# Shaping a nanobody against a bacterial killer protein

The target is a plasmid maintenance system killer protein from bacteria. The site in question is mostly helical, with a few loop residues alongside.

Target sequence: MIKNFKDKETERLFKTGISKKLPSHIIKTAIRKLDMLDAAYEIKDLEIPPGNRLERLKGNLKEYYSIRINDQYRIIFKFEQGNAYDVQIIDYHK

Starting nanobody: QVQLVESGGGLVQAGDSLRVSCAGSGFTGDPLAVGWFRQAPGKEREFVASIIGEDITKYADSVRGRFTISRDNAESMMYLQMNSLKPEDTAVYYCAATLKRKYGMREPSYFDYWGQGTQVTVSS

A model of the two together, with the target as the first chain:
């Protein structure tokens, strides 16, 4: 389950379903992906659906996993013992 | 007013299957999340299963692979199919629902509406 968030906007979206800062066209998908993350027992649960494109990040983010919202946005997080930490929606297309 | 009514509980043998149902009424829309909890004598009410949205399910480890939660929003129904029942599954089973998005999940406090419970007894 999700235990904490890295930023307040991601937290607000998860808790309320509303965001004015994130693009409106990703909100429904972002909420669904956050719900999948909250429901996961282990990291491999997030391999389904394949469109999640679950991957472990590299470099200074090597402790993080990501799942895809669309070509531009991802959810990044740490995952340990069935729990997700430092959950954040990021703009991955730079 | 919102009401949830469980049915389908009963006495069964270890290894049997049983399906419990929950009928909802008085909702102003489809619940955001629905779930099942259970309470054995002398124990705290514990999480069994939930559905968030249409198809995102979560199960307690003790029932994962044996129990299946489902919902039918058109009929305002929620179901718990319980397979390979064990004596330790003996409890009062409660259905629960919420219309409001909240933080986290497996806690009874996540759900605003509760049924009266249905007794499931599994004899050895």
């Amino acid at each position: 389950m999700i235990k904490n968030f890295k930023d307040k906007e991601t937290e607000r979206l998860f808790k309320t379903g509303i965001s004015k800062k994130l693009p409106s066209h990703i909100i429904k998908t972002a909420i669904r992906k956050l719900d999948m993350l909250d429901a996961a027992y282990e990291i491999k649960d997030l391999e389904i659906p394949p469109g999640n494109r679950l991957e472990r990040l590299k470099g200074n983010l090597k402790e993080y996993y990501s799942i895809r919202i669309n070509d531009q946005y991802r959810i990044i997080f740490k995952f340990e013992q069935g729990n997700a930490y430092d959950v954040q929606i990021i703009d991955y297309h730079k | 007013q919102v009401q949830l009514v469980e049915s389908g509980g009963g006495l069964v043998q270890a290894g049997d299957s049983l399906r419990v149902s929950c009928a909802g009424s008085g909702f102003t829309g489809d619940p955001l999340a629905v779930g099942w909890f259970r309470q054995a004598p002398g124990k705290e009410r514990e999480f069994v299963a939930s559905i968030i949205g249409e198809d995102i399910t979560k199960y307690a480890d003790s029932v994962r692979g044996r129990f299946t939660i489902s919902r039918d929003n058109a009929e305002s129904m929620m179901y718990l199919q319980m397979n390979s029942l064990k004596p330790e599954d003996t409890a009062v089973y409660y259905c629960a629902a919420t219309l409001k998005r909240k933080y986290g999940m497996r806690e009874p406090s996540y759900f605003d509406y509760w049924g009266q419970g249905t007794q499931v007894t599994v004899s050895s």

Numbering runs sequentially along each chain, without an antibody scheme. On the target, the site takes in the helical residues L13 to T16, I31, R32, D35, M36, D38 and A39, plus the loop residues M1, G17 and Y41. The nanobody meets it mainly with two binding loops, CDR2 and CDR3.

Every structure here is computed, and each outcome is inferred from how a prediction rates the interface, with nothing measured. Swaps are always in the nanobody, and each mutant is built on and compared with the current lead, initially the starting design.

## CDR2 and CDR3 across the site

What does Y59R/G104A do?

Result: It comes out about level in the prediction, so the lead stays. Position 59 in CDR2 hydrogen bonds to target Y41 through its backbone, which arginine does just as tyrosine did. Position 104 in CDR3 has no steady contact either way. The salt bridge from nanobody D55 to target R32 disappears at no evident cost.

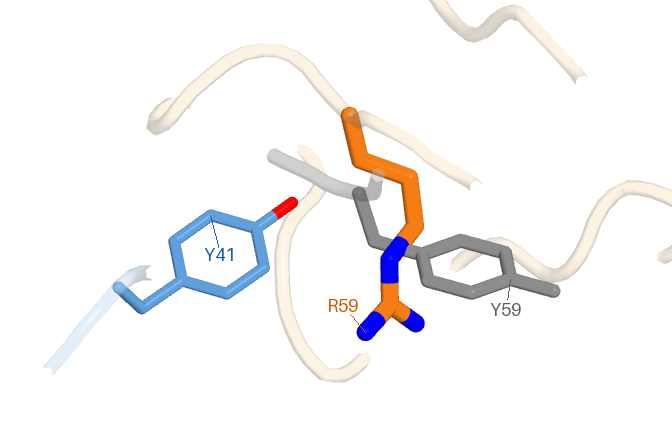
Y59R beside target Y41, with the old side chain in gray, the new one in orange and the target in blue. Only one of the repeated predictions is pictured each time, with dashes for its possible hydrogen bonds; the text goes by what most predictions agree on, which may be fewer bonds.

How does I52K/D55L/Y103H fare?

Result: This mutant falls behind in the prediction. In the lead, I52 rests against target D35, D55 pairs with target R32, and Y103 lies against target F14 and K15 while hydrogen bonding to the backbone of I2. The mutant has no reliable placement, so its contacts cannot tell us which swap matters.

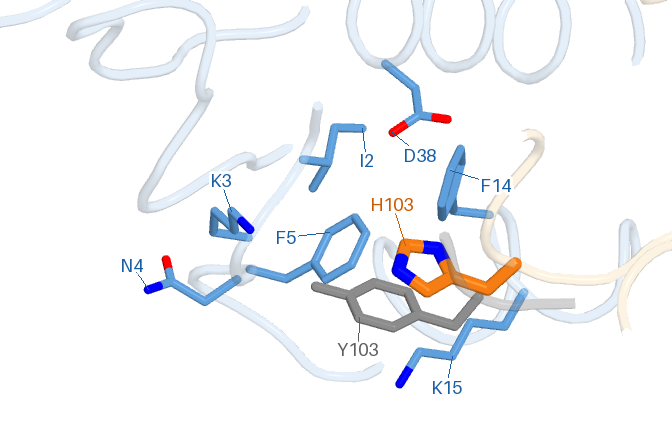
Y103H with target I2, F14, K15 and D38 among the surrounding residues.

What about D55Y/R101I/Y103L?

Result: The prediction puts it far behind, again without a trustworthy pose. Besides changing 55 and 103, it removes R101, which forms a salt bridge with target D35 and a hydrogen bond to the target's F14 backbone. Isoleucine's side chain can do neither, a plausible cost, though the swaps are not separated.

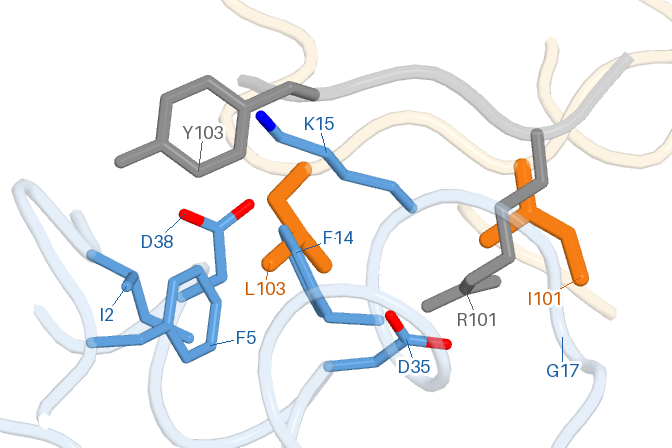
R101I and Y103L laid onto the earlier design's pose, near target F14, K15, D35 and D38.

What happens with G104P/F111Y, both in CDR3?

Result: The pair comes out ahead in the prediction and becomes the current lead. Neither position touches the target steadily before or after, and nanobody I56 loses its contact with target R32, so contacts do not explain the gain. Proline may stiffen the loop usefully, but F111Y could equally be responsible.

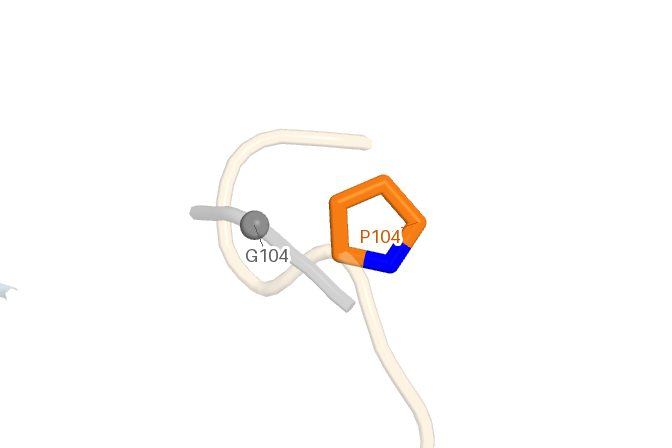
G104P, with no target residue close enough to be drawn.

Where does I52L/Y103L land?

Result: It lands behind the new lead in the prediction. The leucines keep the old partners, target D35 for position 52 and target F14 and K15 for 103. However, nanobody I56 loses contact with target M36, hinting that a change of shape has disturbed the neighboring fit.

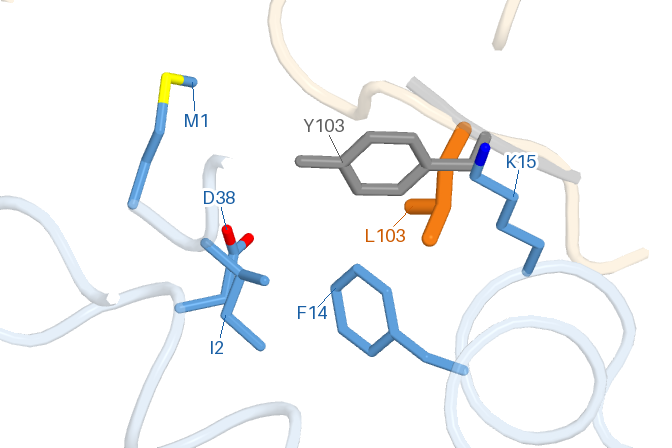
Y103L with target M1, I2, F14, K15 and D38.

## Individual side chains near F14 and D35

What does I56N do by itself?

Result: It comes out far behind in the prediction. I56 in CDR2 sits against target D35 and M36, and with asparagine there the nanobody finds no dependable pose. The two side chains are similar in size, which suggests that this spot beside a methionine needs a nonpolar surface.

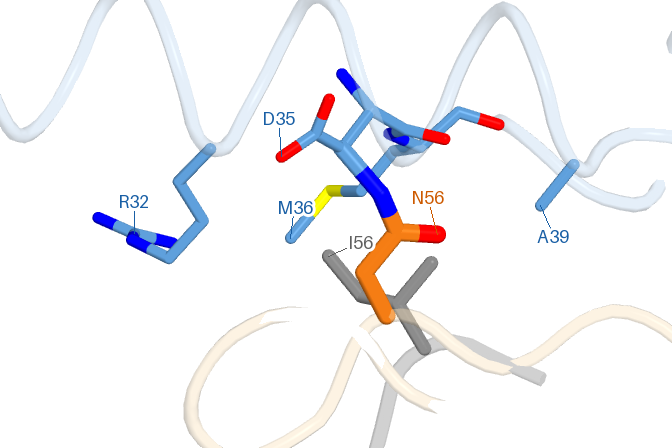
I56N with target R32, D35, M36 and A39.

How does Y103G compare?

Result: The prediction is essentially unchanged, and the swap is not kept. Tyrosine lay against target F14 and K15, whereas glycine only grazes K15. Meanwhile, nanobody R106 gains a salt bridge to target D38, which may offset the lost packing.

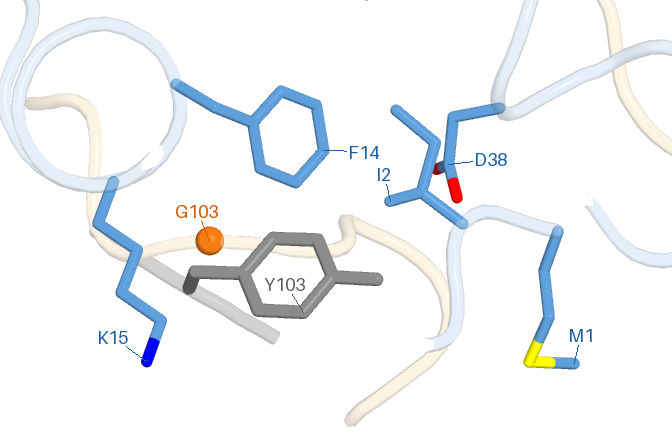
Y103G with target M1, I2, F14, K15 and D38.

And K102R, next door in CDR3?

Result: It ties with the lead in the prediction. Lysine and arginine both merely brush target K15, so exchanging one positive side chain for another changes little.

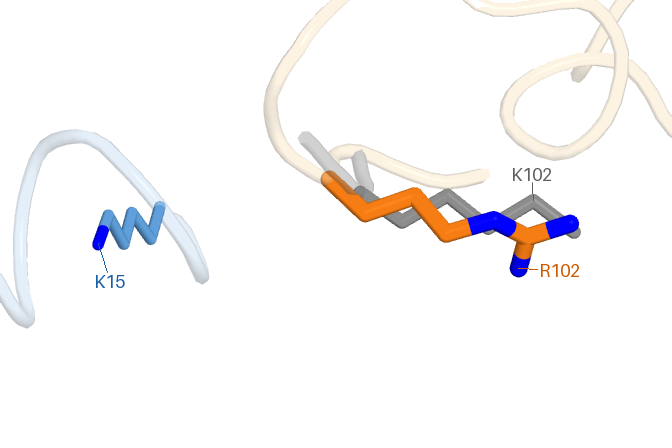
K102R beside target K15.

What is the effect of I52V?

Result: This one also comes out about even in the prediction, leaving the lead in place. Valine is a carbon shorter and only skims target D35, where isoleucine rested against it. Slightly looser packing seems tolerable here.

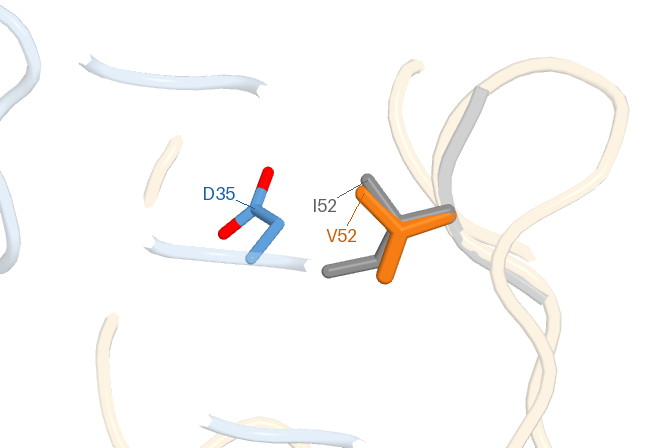
I52V beside target D35.

How about R101K?

Result: Lysine comes out behind in the prediction. It keeps the salt bridge to target D35 but loses the hydrogen bond to the F14 backbone, and it lies against target G17 in place of T16. Nanobody I56 also regains contact with target R32. Charge alone appears insufficient: arginine's broad guanidinium group can serve an acid and a backbone carbonyl at once.

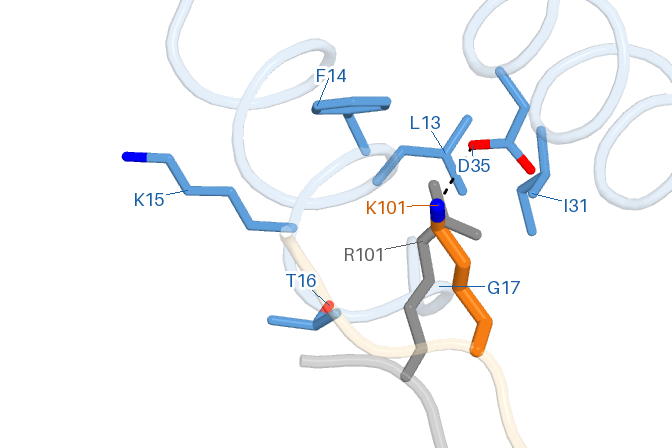
R101K with target F14, T16, G17 and D35 among the nearby residues.

## The loops around D35 and D38

What comes of L32Y/T57K/E107S, a swap in each of the three CDRs?

Result: The trio moves ahead in the prediction, and all three swaps join the current lead. L32 in CDR1 had no steady contact, but tyrosine's hydroxyl can reach further, and Y32 hydrogen bonds to target D35. Position 57 still only grazes target A39, and 107 remains without a steady partner.

Elsewhere, nanobody K58 gains a salt bridge to target D35 and packs against D38, R101 settles against target I31, and Y59 loses its backbone bond to target Y41. Adding a lysine and removing a glutamate also makes the nanobody more positive, which may suit this acidic patch. No single swap can be credited.

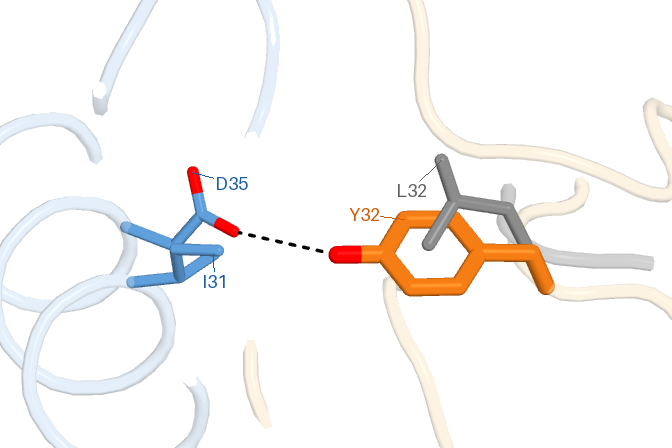
L32Y with target I31 and D35.

How does Y103N fare on this background?

Result: It trails the lead in the prediction. Asparagine only brushes target F14 and K15, where tyrosine made firm contact. Nanobody K58 gains packing against target D35, but apparently that does not compensate.

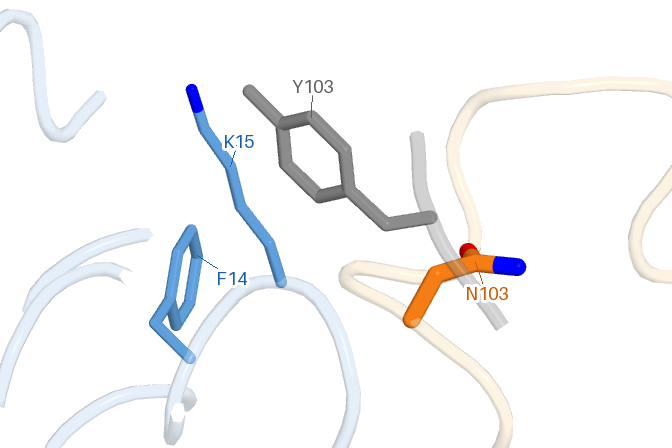
Y103N with target F14 and K15.

What does I52L/I56N/K57R do to CDR2?

Result: The mutant drops far behind in the prediction. L52 still meets target D35 and R57 still skims target A39, while N56 trades packing on D35 and M36 for a hydrogen bond to the D35 backbone. Nanobody Y59 recovers its bond to target Y41, but K58 loses its D35 salt bridge and D38 packing, and R106 loses a hydrogen bond to the D38 backbone. I56N is the likeliest cause, given its earlier showing alone.

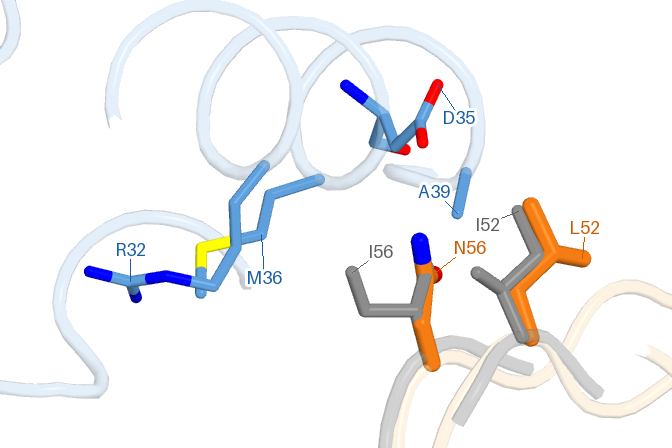
I56N and I52L with target R32, D35, M36 and A39.

Where does I52V/R101L/R106L end up?

Result: It ends up far behind in the prediction, with no convincing pose. In the lead, R101 pairs with target D35, while R106 pairs with target D38 and lies against M1. Leucine cannot replace those charged interactions. Since I52V alone was tolerated earlier, the lost arginines are the probable explanation.

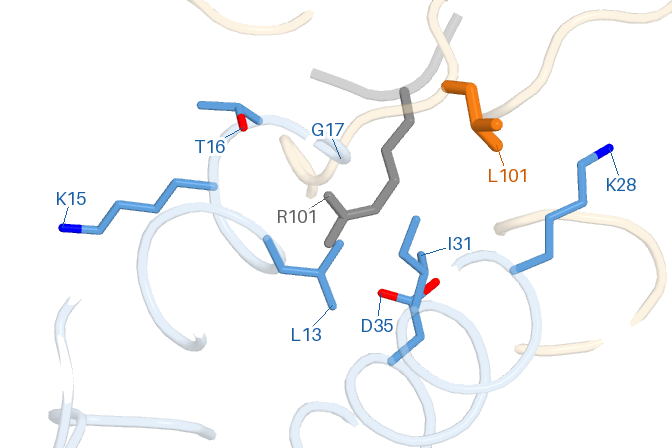
R101L with target K15, T16, I31 and D35 among its neighbors.

What about I52F?

Result: Phenylalanine comes out far behind in the prediction. It still lies against target D35, and nanobody E54 gains a salt bridge to target R32. But K58 loses its salt bridges to target D35 and D38, along with its packing on D38. The bulky ring probably crowds the lysine away from these acids.

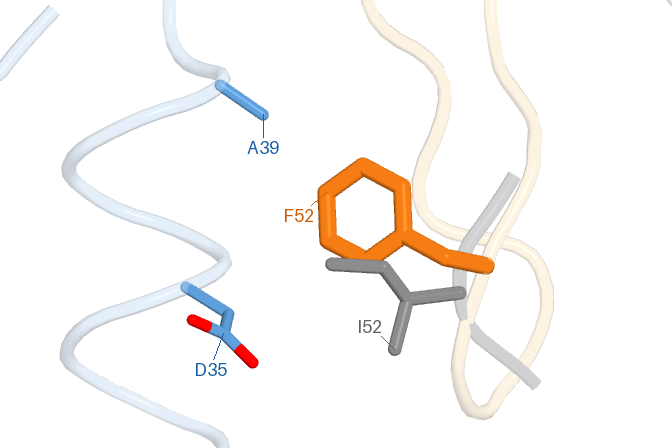
I52F with target D35 and A39.

How does I52V/K57A compare?

Result: The prediction places it behind. Valine again loosens the contact with target D35, and alanine grazes target A39 as lysine did. I52V was neutral on an earlier lead, so losing the positive charge at 57 may matter, though the contacts do not settle it.

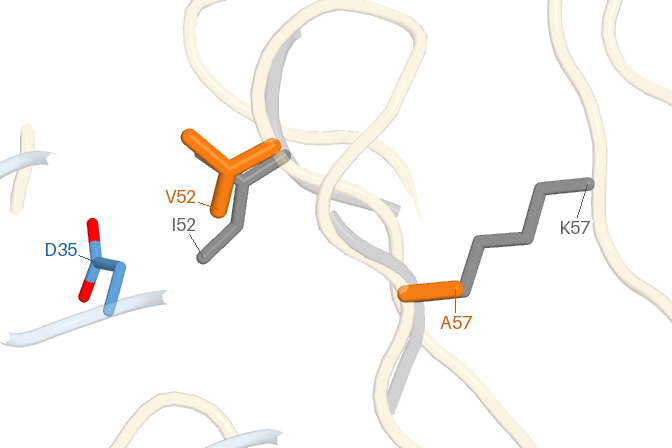
I52V and K57A, with target D35.

## CDR3 beside F14 and K15

What does Y103G do on the lead carrying L32Y/T57K/E107S?

Result: Here it comes out ahead in the prediction and is carried forward. Glycine only brushes target F14 and K15, but neighboring P104 now packs against F14, and nanobody K58 gains packing on target D35. Asparagine fell behind on this same background, so smaller is not automatically better. Glycine's flexible backbone may let the loop bring proline into place. The same swap was neutral earlier, showing how much the surrounding sequence matters.

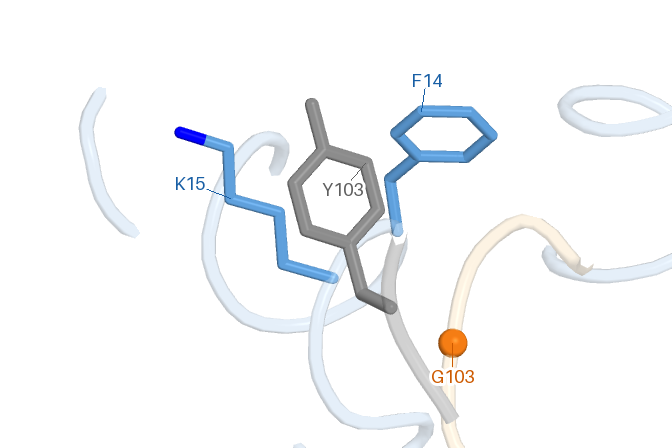
Y103G with target F14 and K15.

## The whole interface

The best design overall carries L32Y/T57K/Y103G/G104P/E107S/F111Y. It comes out far ahead of the start in the prediction, with a confidently modelled interface.

Final nanobody: QVQLVESGGGLVQAGDSLRVSCAGSGFTGDPYAVGWFRQAPGKEREFVASIIGEDIKKYADSVRGRFTISRDNAESMMYLQMNSLKPEDTAVYYCAATLKRKGPMRSPSYYDYWGQGTQVTVSS

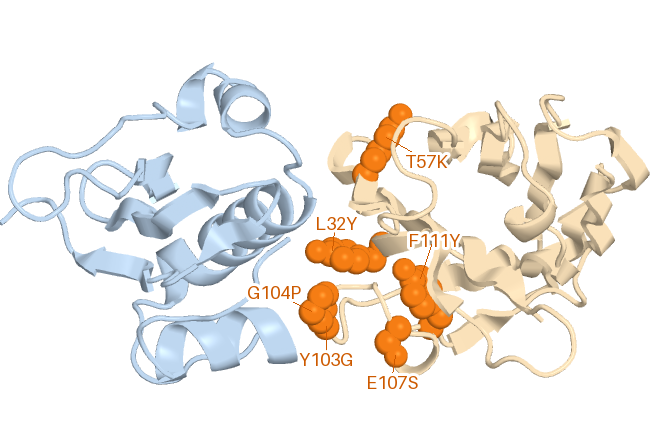
The final complex, with the target in pale blue, the nanobody in pale orange and the side chains that differ from the start as orange spheres.

## What this target wants

The predictions favor positive side chains around the target's acidic D35 and D38. Nanobody K58 pairs with both, R106 with D38, and R101 with D35. Position 101 does best as arginine, which also reaches the target's F14 backbone.

Beside those charges, the predictions favor compact nonpolar packing: isoleucine at 56 against target M36, and isoleucine at 52 against target D35, with valine tolerated there on an earlier lead. In CDR3, glycine at 103 with proline at 104 suits target F14. Y32 and K57 belong to a favorable combination, although their separate contributions are unknown, and framework R64 rests against target Y41.

The changes to avoid, on these predictions, are asparagine at 56 or 103, a bulky ring at 52, lysine at 101, and stripping the charge from the arginines at 101 and 106.